# Designing a minibinder against an HD/PDEase domain-containing protein

The target is an HD/PDEase domain-containing protein, or possibly one domain of it.

Target sequence: MGKSVFNPEKMYTYIKGFATALHMEQTLKALSYAREKHQGQFRKSGDPYIVHPLTMACDALSMGIKDDNTIATILLHDVCEDCGVLPEELPVNEDVRRGVQLMTFIVMEGETKEMAKKRYYNMLIQSKEAVITKLIDRCHNVSSMAGTFSVEKLKSYIAETRTYILPLLRKAKDCYPEESDRLFTLKYHITSVVDAIDLTMQAYERKD

Starting binder sequence: NRREEAREILREVIAEFPDDDNEEWFLSFLSSVPPGVEFTDEDLTALFAAFFGVEEDEVTPEILAKFRRFIDLYQELQ

Modelled complex:
């Protein structure tokens, strides 16, 4: 690519072009809505928040994911959590709305955070859109966490990834075998980064 | 080579529009489109407008015909 993938205008145009060429109506609706709803929001890195879902969608397209509902779910996955929008308000079909709903973490009355986490990860498998979105989201988060997380947060996030994401990858390969090549790529990316960070932290703690 | 000849057609089509680095970005996009995808005139109008920073009603039939010729040639050479 002649331009950085992190250029939000270029990423937006690329996704719009791909969705136009393949007549991906849900993706076109999701793309414009996500940009509008995330306007004025920023990540901890200081980047406009829209960079996150745009980068994920570009990565998904590069892996050969052409499913309209999946790309639309990626683009909208944080809108309900971050923008105060209910899933039924999203200008997309029911499959995309459900995918976004499953991606939205909620602690229900009477739940501990850990109980909510177990329920959340168990329910993701019900939607291919949600599972794929979650796995790509985790891949991007582990790839950036060394620059933004405290050591305590790194250890916690690594443990969560091993406890919930690696079993989810295995279950997704069983439930959605048509995605096997992409799931393999995501598994190796996630485990490679997580293991390298973990071993590095262990080496510094030993001092010898 | 023949890909450079195709790129010259594209440059002729976009010569009247604001210069930026969208030529390379568009070619990267076009190379990523699956084989056998057919573009309607509406598709090409939207793509040209989006990638080269113009309004859809500024995409004249003459521009569209040249753009389609470029698209067809470039995809054939892939």
């Amino acid at each position: 690519m002649g331009k950085s993938v992190f250029n939000p205008e270029k990423m937006y145009t690329y996704i719009k072009g791909f969705a136009t060429a393949l007549h991906m109506e849900q993706t076109l609706k999701a793309l414009s809505y996500a940009r509008e709803k995330h306007q004025g929001q920023f990540r901890k890195s200081g980047d406009p928040y829209i960079v996150h879902p745009l980068t994920m969608a570009c990565d998904a397209l590069s892996m050969g994911i052409k499913d309209d509902n999946t790309i639309a779910t990626i683009l909208l996955h944080d809108v309900c959590e971050d923008c105060g929008v209910l899933p039924e308000e999203l200008p997309v079909n029911e499959d995309v709305r459900r995918g976004v709903q499953l991606m939205t973490f909620i602690v229900m009355e009477g739940e501990t955070k850990e109980m909510a986490k177990k329920r959340y990860y168990n329910m993701l498998i019900q939607s291919k859109e949600a599972v794929i979105t979650k796995l790509i989201d985790r891949c991007h988060n582990v790839s950036s966490m060394a620059g933004t997380f405290s050591v305590e947060k790194l250890k916690s996030y690594i443990a969560e990834t091993r406890t919930y994401i690696l079993p989810l990858l295995r279950k997704a390969k069983d439930c959605y075998p048509e995605e096997s090549d992409r799931l393999f790529t995501l598994k190796y990316h996630i485990t490679s980064v997580v293991d390298a960070i973990d071993l590095t932290m262990q080496a510094y703690e030993r001092k010898d | 080579n023949r890909r450079e000849e195709a790129r010259e057609i594209l440059r002729e089509v976009i010569a009247e529009f604001p210069d930026d680095d969208n030529e390379e970005w568009f070619l990267s996009f076009l190379s990523s489109v699956p084989p056998g995808v057919e573009f309607t005139d509406e598709d090409l109008t939207a793509l040209f407008a989006a990638f080269f920073g113009v309004e859809e009603d500024e995409v004249t039939p003459e521009i569209l015909a040249k753009f389609r010729r470029f698209i067809d040639l470039y995809q054939e050479l892939q």

Nothing here is measured in a lab: every structure and every effect on binding is a computed prediction.

## Glu24Gln and Asp43Glu

Do Glu24Gln and Asp43Glu weaken predicted binding? Yes, the mutant is predicted to be weaker, and it cannot be placed reliably on the target. In the starting binder, Glu24 in helix 2 has no consistent target contact, while Asp43 in helix 3 hydrogen-bonds to the target's His23. Glutamate's extra length could upset that bond, but either substitution may be responsible. The starting sequence remains the working design.

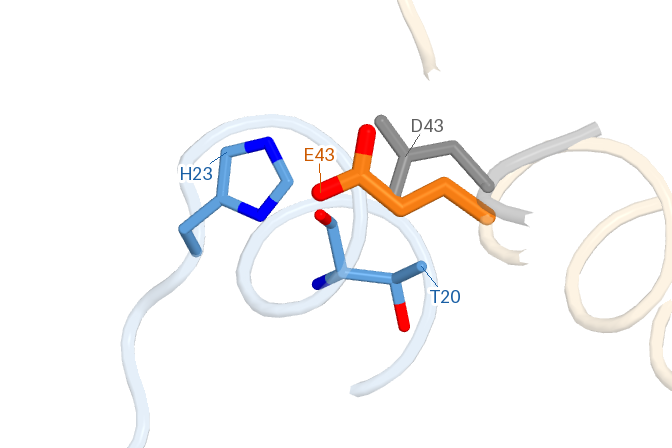
Asp43Glu is overlaid on the earlier design's pose near Thr20 and His23, with the old side chain gray, the new one orange and target residues blue. These views use one predicted model apiece and draw its polar contacts as dashes; the text follows the consensus of the predictions, so the two can differ.

## Val33Lys

Does the Val33Lys mutant show enhanced predicted affinity over the working design? No, diminished, and its position on the target is uncertain. The binder's Val33 lies in a loop and only grazes the target's Phe18. A long, charged lysine may fit poorly beside that nonpolar ring, or may disturb the loop. Valine stays.

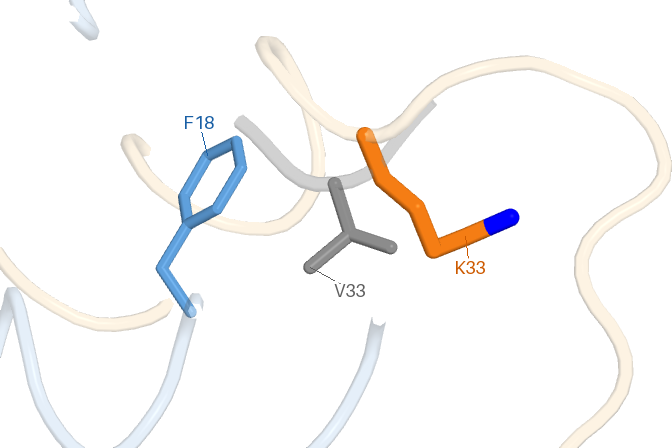
Val33Lys is shown with the target's Phe18.

## Phe51Asn

With Phe51Asn, is modelled binding tightened or loosened? Loosened, by the look of it, with no dependable bound arrangement. Phe51, in binder helix 3, rests against the target's Thr13 and Gly17. Glycine has no side chain, leaving room for a broad ring to lie close to the helix. Small, polar asparagine probably cannot cover that surface, and phenylalanine is kept.

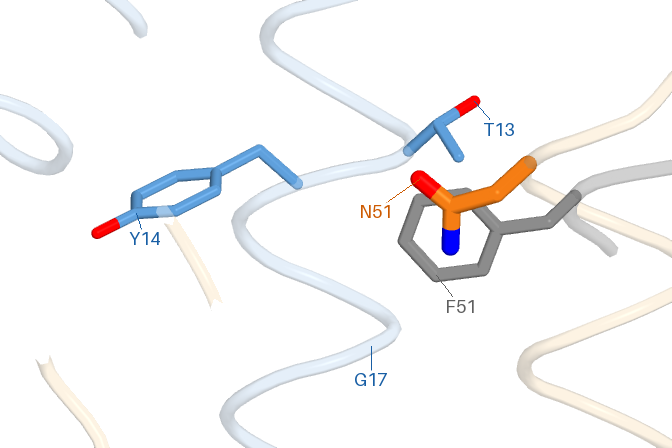
Phe51Asn is shown with the target's Thr13, Tyr14 and Gly17.

## Glu24Leu

Is Glu24Leu a predicted upgrade over the working design? No, it is a downgrade, and the binding arrangement becomes unclear. Since the binder's Glu24 has no lasting contact with the target, the contacts do not explain this result. Glutamate is retained.

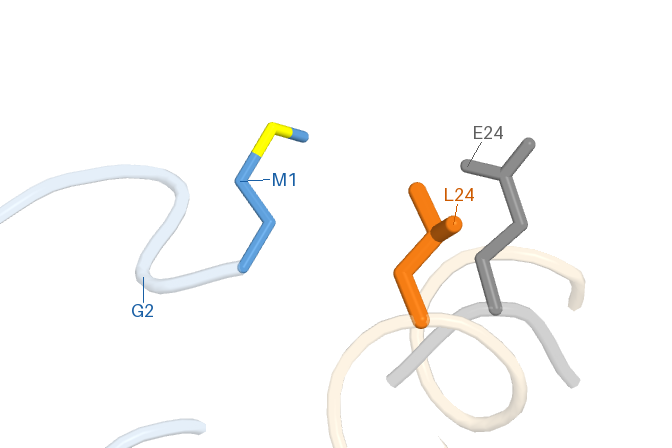
Glu24Leu is shown with the target's Met1 and Gly2.

## Glu24Lys and Leu47Lys

Are Glu24Lys and Leu47Lys expected to make the binder weaker? Yes, weaker, with no well-defined placement. Leu47 in binder helix 3 covers the target's Gly17 and Thr20, where a lysine might have to bury its charge. However, the other substitution reverses the charge at position 24, where a change alone has already hurt, so the blame cannot be assigned. Both are dropped.

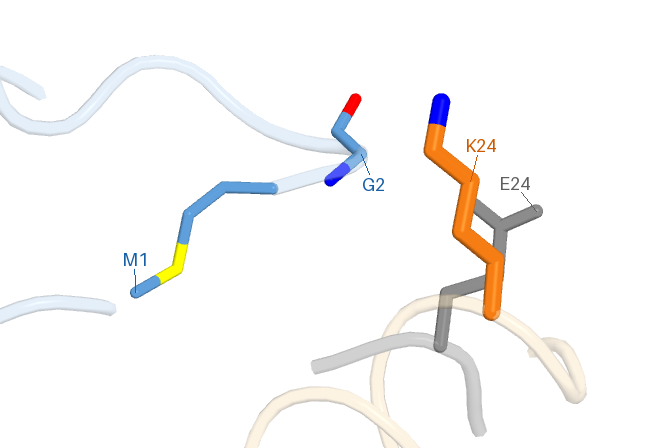
Glu24Lys is overlaid on the earlier design's pose with the target's Met1 and Gly2.

## Trp25Phe

Does Trp25Phe enhance computed affinity over the working design? Yes, greatly. Trp25, in binder helix 2, lies against the target's Lys10 and Tyr14 and hydrogen-bonds to the Lys10 backbone. Phenylalanine gives up that bond, keeps both neighbors and also meets Thr13. Elsewhere, the binder's Asn22 loses its hydrogen bond to Lys10, while its Asp43 settles against the target's His23.

The smaller ring may seat more snugly, suggesting that fit matters more here than the lost hydrogen bonds. This mutant becomes the working design.

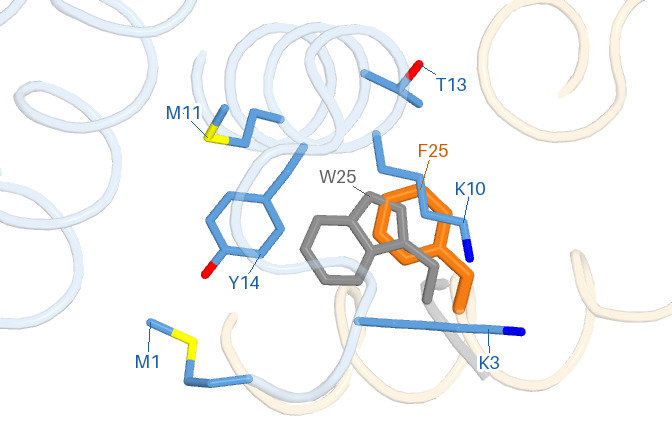
Trp25Phe is shown with target residues including Lys10, Met11, Thr13 and Tyr14.

## Ser32Asn

With Ser32Asn, is predicted binding tightened or loosened? Seemingly neither. Ser32, in binder helix 2, hydrogen-bonds to the target's Tyr14 and also nestles against it. Asparagine loses the close fit but preserves the bond, which may be why little changes. The working design keeps serine.

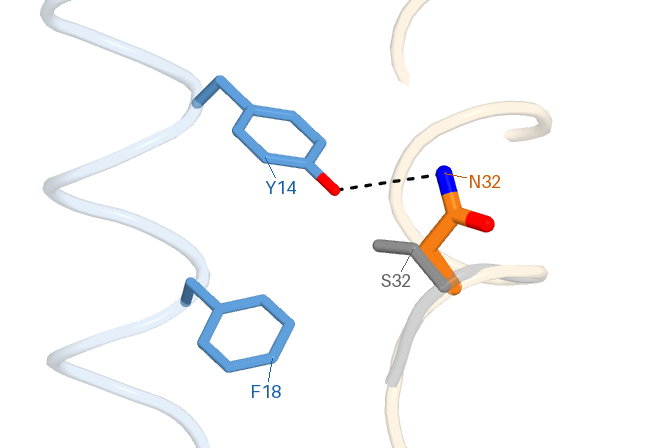
Ser32Asn is shown with the target's Tyr14 and Phe18.

## Phe29Tyr and Phe51Leu

Is Phe29Tyr with Phe51Leu an upgrade for modelled binding? No, it is a large downgrade, and the mutant finds no convincing position. Phe29, in binder helix 2, sits among the target's Tyr14, Gly17 and Phe18, a largely nonpolar patch that may not accommodate an added hydroxyl. Leucine at binder position 51 also removes a flat ring from Thr13 and Gly17. Either could be costly, and neither is kept.

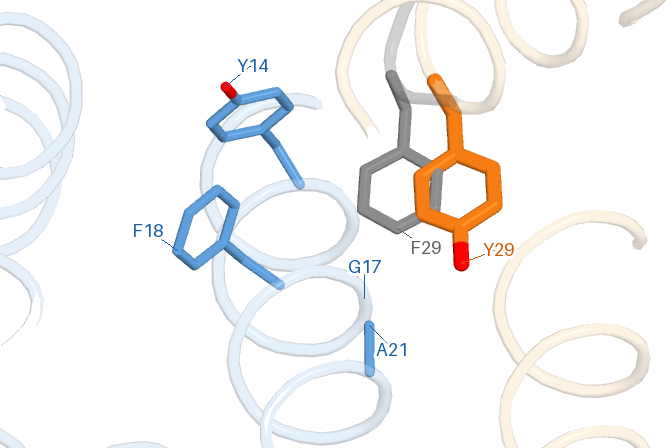
Phe29Tyr is overlaid on the earlier design's pose with the target's Tyr14, Gly17, Phe18 and Ala21.

## Phe29Tyr and Val33Asn

Do Phe29Tyr and Val33Asn weaken predicted binding? Yes, severely, leaving the shape of the complex in doubt. In the working design, Val33 now leans on the target's Ala21, and Phe29 still meets Tyr14, Gly17 and Phe18. Both substitutions put polar groups into nonpolar contacts, a plausible cause of the loss, though their effects cannot be separated. The working design stands.

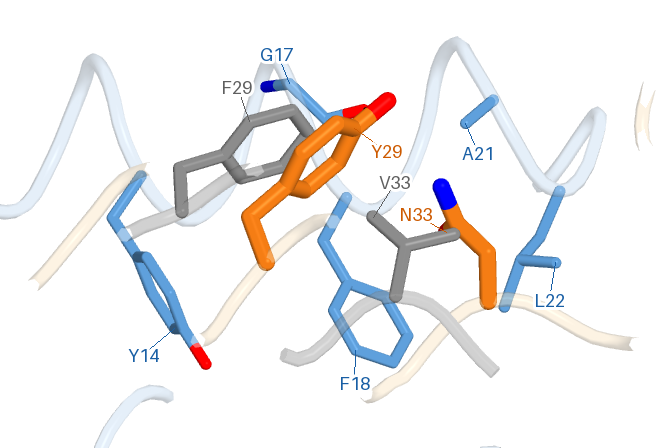
Phe29Tyr and Val33Asn are shown with the target's Tyr14, Gly17, Phe18, Ala21 and Leu22.

## Asp43His

Does the Asp43His mutant show enhanced predicted affinity? No, sharply diminished, with no trustworthy placement. The binder's Asp43 fits against the target's Thr20 and His23 and hydrogen-bonds to the latter. Histidine replaces a short, negative side chain with a bulkier ring. Together with the earlier mutant containing glutamate, this suggests that both size and bonding geometry matter. Aspartate stays.

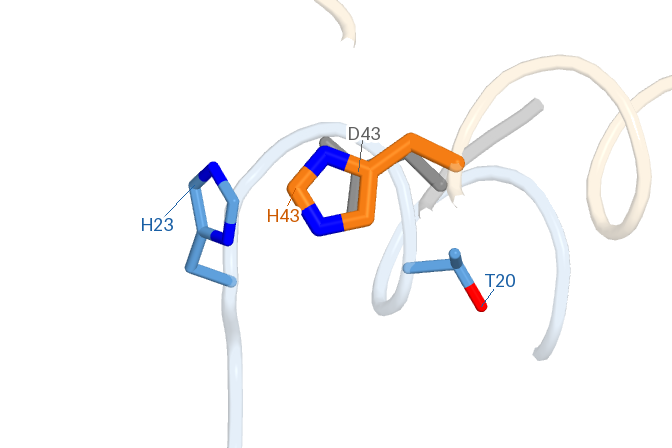
Asp43His is shown with the target's Thr20 and His23.

## Ala50Ile

With Ala50Ile, is computed binding tightened or loosened? Tightened, by the look of it. Ala50, in binder helix 3, only brushes the target's Thr13 and Lys16, whereas isoleucine makes full contact with Lys16 and Thr20. Lysine's carbon chain and threonine's methyl group both offer nonpolar surface, so the larger residue probably fills a gap. That apparently outweighs a lost contact between the binder's Val37 and the target's Ala21. Ile50 joins the working design.

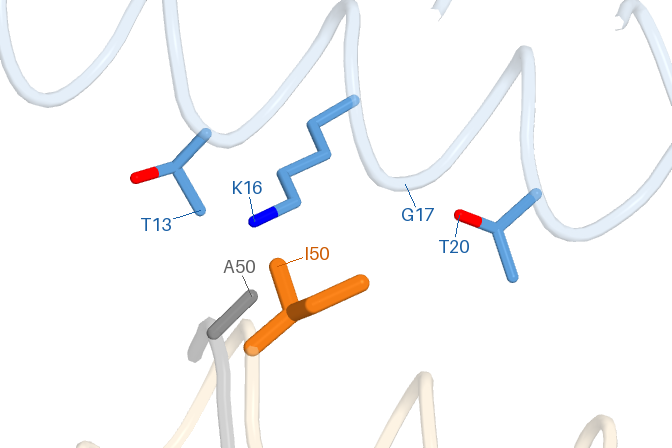
Ala50Ile is shown with the target's Thr13, Lys16, Gly17 and Thr20.

## Phe29Lys and Asp43Gly

Is Phe29Lys with Asp43Gly a predicted upgrade? No, it is a steep downgrade, and the bound arrangement is unresolved. Lysine puts a charge where the binder's ring meets the target's Tyr14, Gly17 and Phe18. Glycine removes the side chain that bonds to the target's His23 and may destabilize binder helix 3. Either could account for the loss, and both are discarded.

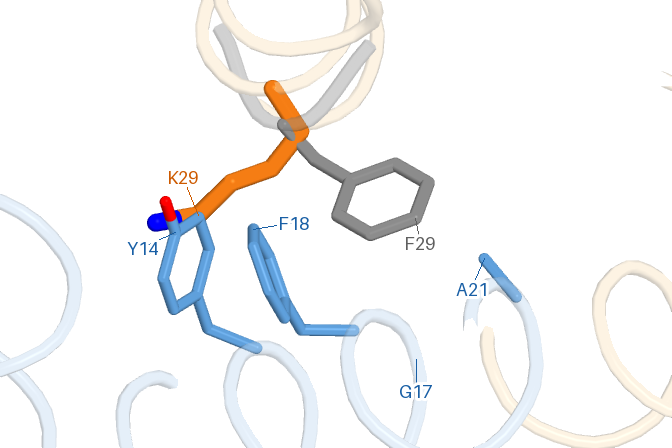
Phe29Lys is overlaid on the earlier design's pose with the target's Tyr14, Gly17, Phe18 and Ala21.

## Phe29Asp

Is Phe29Asp expected to make the binder weaker? Yes, much weaker, and it cannot be positioned with any certainty. This substitution comes alone, so the loss traces to binder position 29. Aspartate likely leaves the target's Tyr14, Gly17 and Phe18 poorly covered while bringing a charge to that patch. Phe29 is retained.

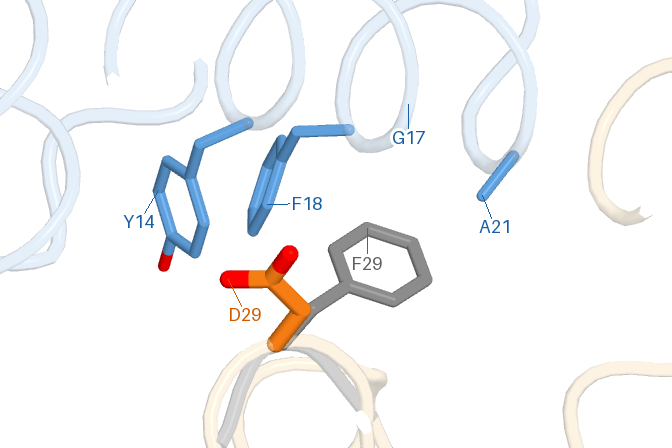
Phe29Asp is overlaid on the earlier design's pose with the target's Tyr14, Gly17, Phe18 and Ala21.

## Ser32Thr and Glu38Pro

Do Ser32Thr and Glu38Pro enhance modelled affinity over the working design? Yes, they do. In this design, Ser32 contributes only its hydrogen bond to the target's Tyr14. Threonine keeps the bond and, with its extra methyl group, also presses against the tyrosine. The binder's Val33 regains contact with the target's Ala21.

Binder position 38 lies in a loop and has no regular target contact before or after, though proline could stiffen that loop. Neither substitution can be credited alone, and both are carried forward.

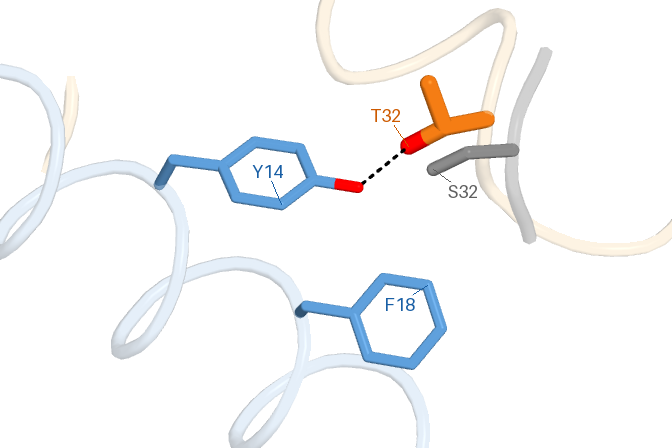
Ser32Thr is shown with the target's Tyr14 and Phe18.

## Phe29Tyr and Ala46Ser

With Phe29Tyr and Ala46Ser, is predicted binding tightened or loosened? Loosened greatly, it appears, with no settled placement. Ala46 in binder helix 3 only skims the target's Thr20, while Phe29 lies against Tyr14, Gly17 and Phe18. Every mutant containing Tyr29 fares badly, which casts suspicion on its hydroxyl, although it is never tested alone. Neither substitution is adopted.

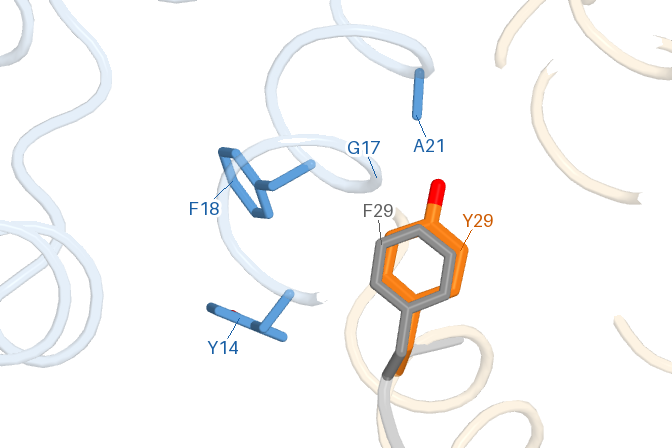
Phe29Tyr is overlaid on the earlier design's pose with the target's Tyr14, Gly17, Phe18 and Ala21.

## Phe25Tyr and Thr32Asp

Is Phe25Tyr with Thr32Asp an upgrade for computed binding? No, it is a major downgrade. The binder's Tyr25 keeps the contacts with the target's Lys10, Thr13 and Tyr14 and adds a hydrogen bond to the Lys10 backbone. Asp32 still bonds to Tyr14 but no longer fits closely against it, and the binder's Val33 loses contact with the target's Ala21.

Poorer nonpolar fit or the new charge may be responsible, but the contacts do not say which substitution matters more. The working design is unchanged.

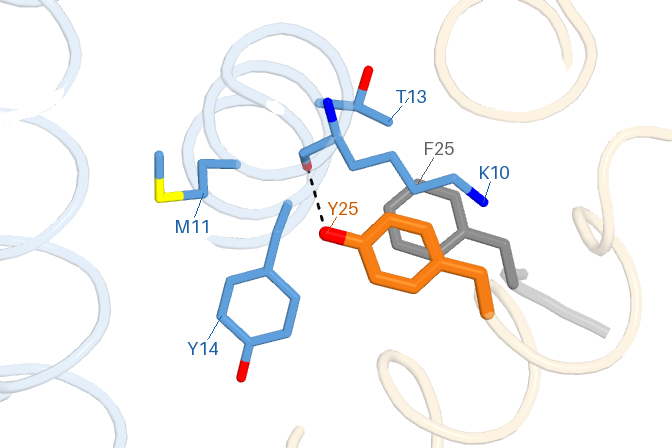
Phe25Tyr is shown with the target's Lys10, Met11, Thr13 and Tyr14.

## The resulting design

The best design carries Trp25Phe, Ser32Thr, Glu38Pro and Ala50Ile. It is predicted to bind far better than the starting binder, and its interface is modelled with confidence.

Final binder sequence: NRREEAREILREVIAEFPDDDNEEFFLSFLSTVPPGVPFTDEDLTALFAIFFGVEEDEVTPEILAKFRRFIDLYQELQ

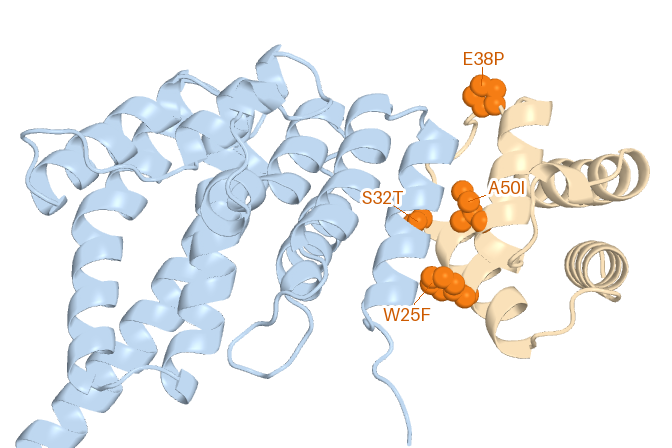
The whole final complex is shown with the target pale blue, the binder pale orange and side chains that differ from the start as orange spheres.

## What this target wants from a binder

The predictions favor close, nonpolar coverage of the target's helical surface from Lys10 to Leu22. From binder helix 2, Phe25 meets Lys10, Thr13 and Tyr14, while Phe29 covers Tyr14, Gly17 and Phe18. From helix 3, Leu47 covers Gly17 and Thr20, and Phe51 covers Thr13 and Gly17. At binder position 50, isoleucine is preferred to alanine against Lys16 and Thr20. The binder's loop adds nonpolar contacts: Val33 and Phe39 with Ala21, Val37 with Leu22, and Pro34 with Leu22 and Lys66.

The favored polar contacts come from short side chains: the binder's Asp43 bonding to the target's His23, and a neutral residue at position 32 bonding to Tyr14, ideally threonine accompanied by Pro38.

The predictions argue against polar or charged replacements at binder positions 29, 33 and 51, and less directly at 47. They also favor leaving Asp43 and Glu24 alone, although the contacts reveal no role for the latter. An extra hydrogen bond is no guarantee of improvement: at position 25, the preferred residue is phenylalanine, which makes none.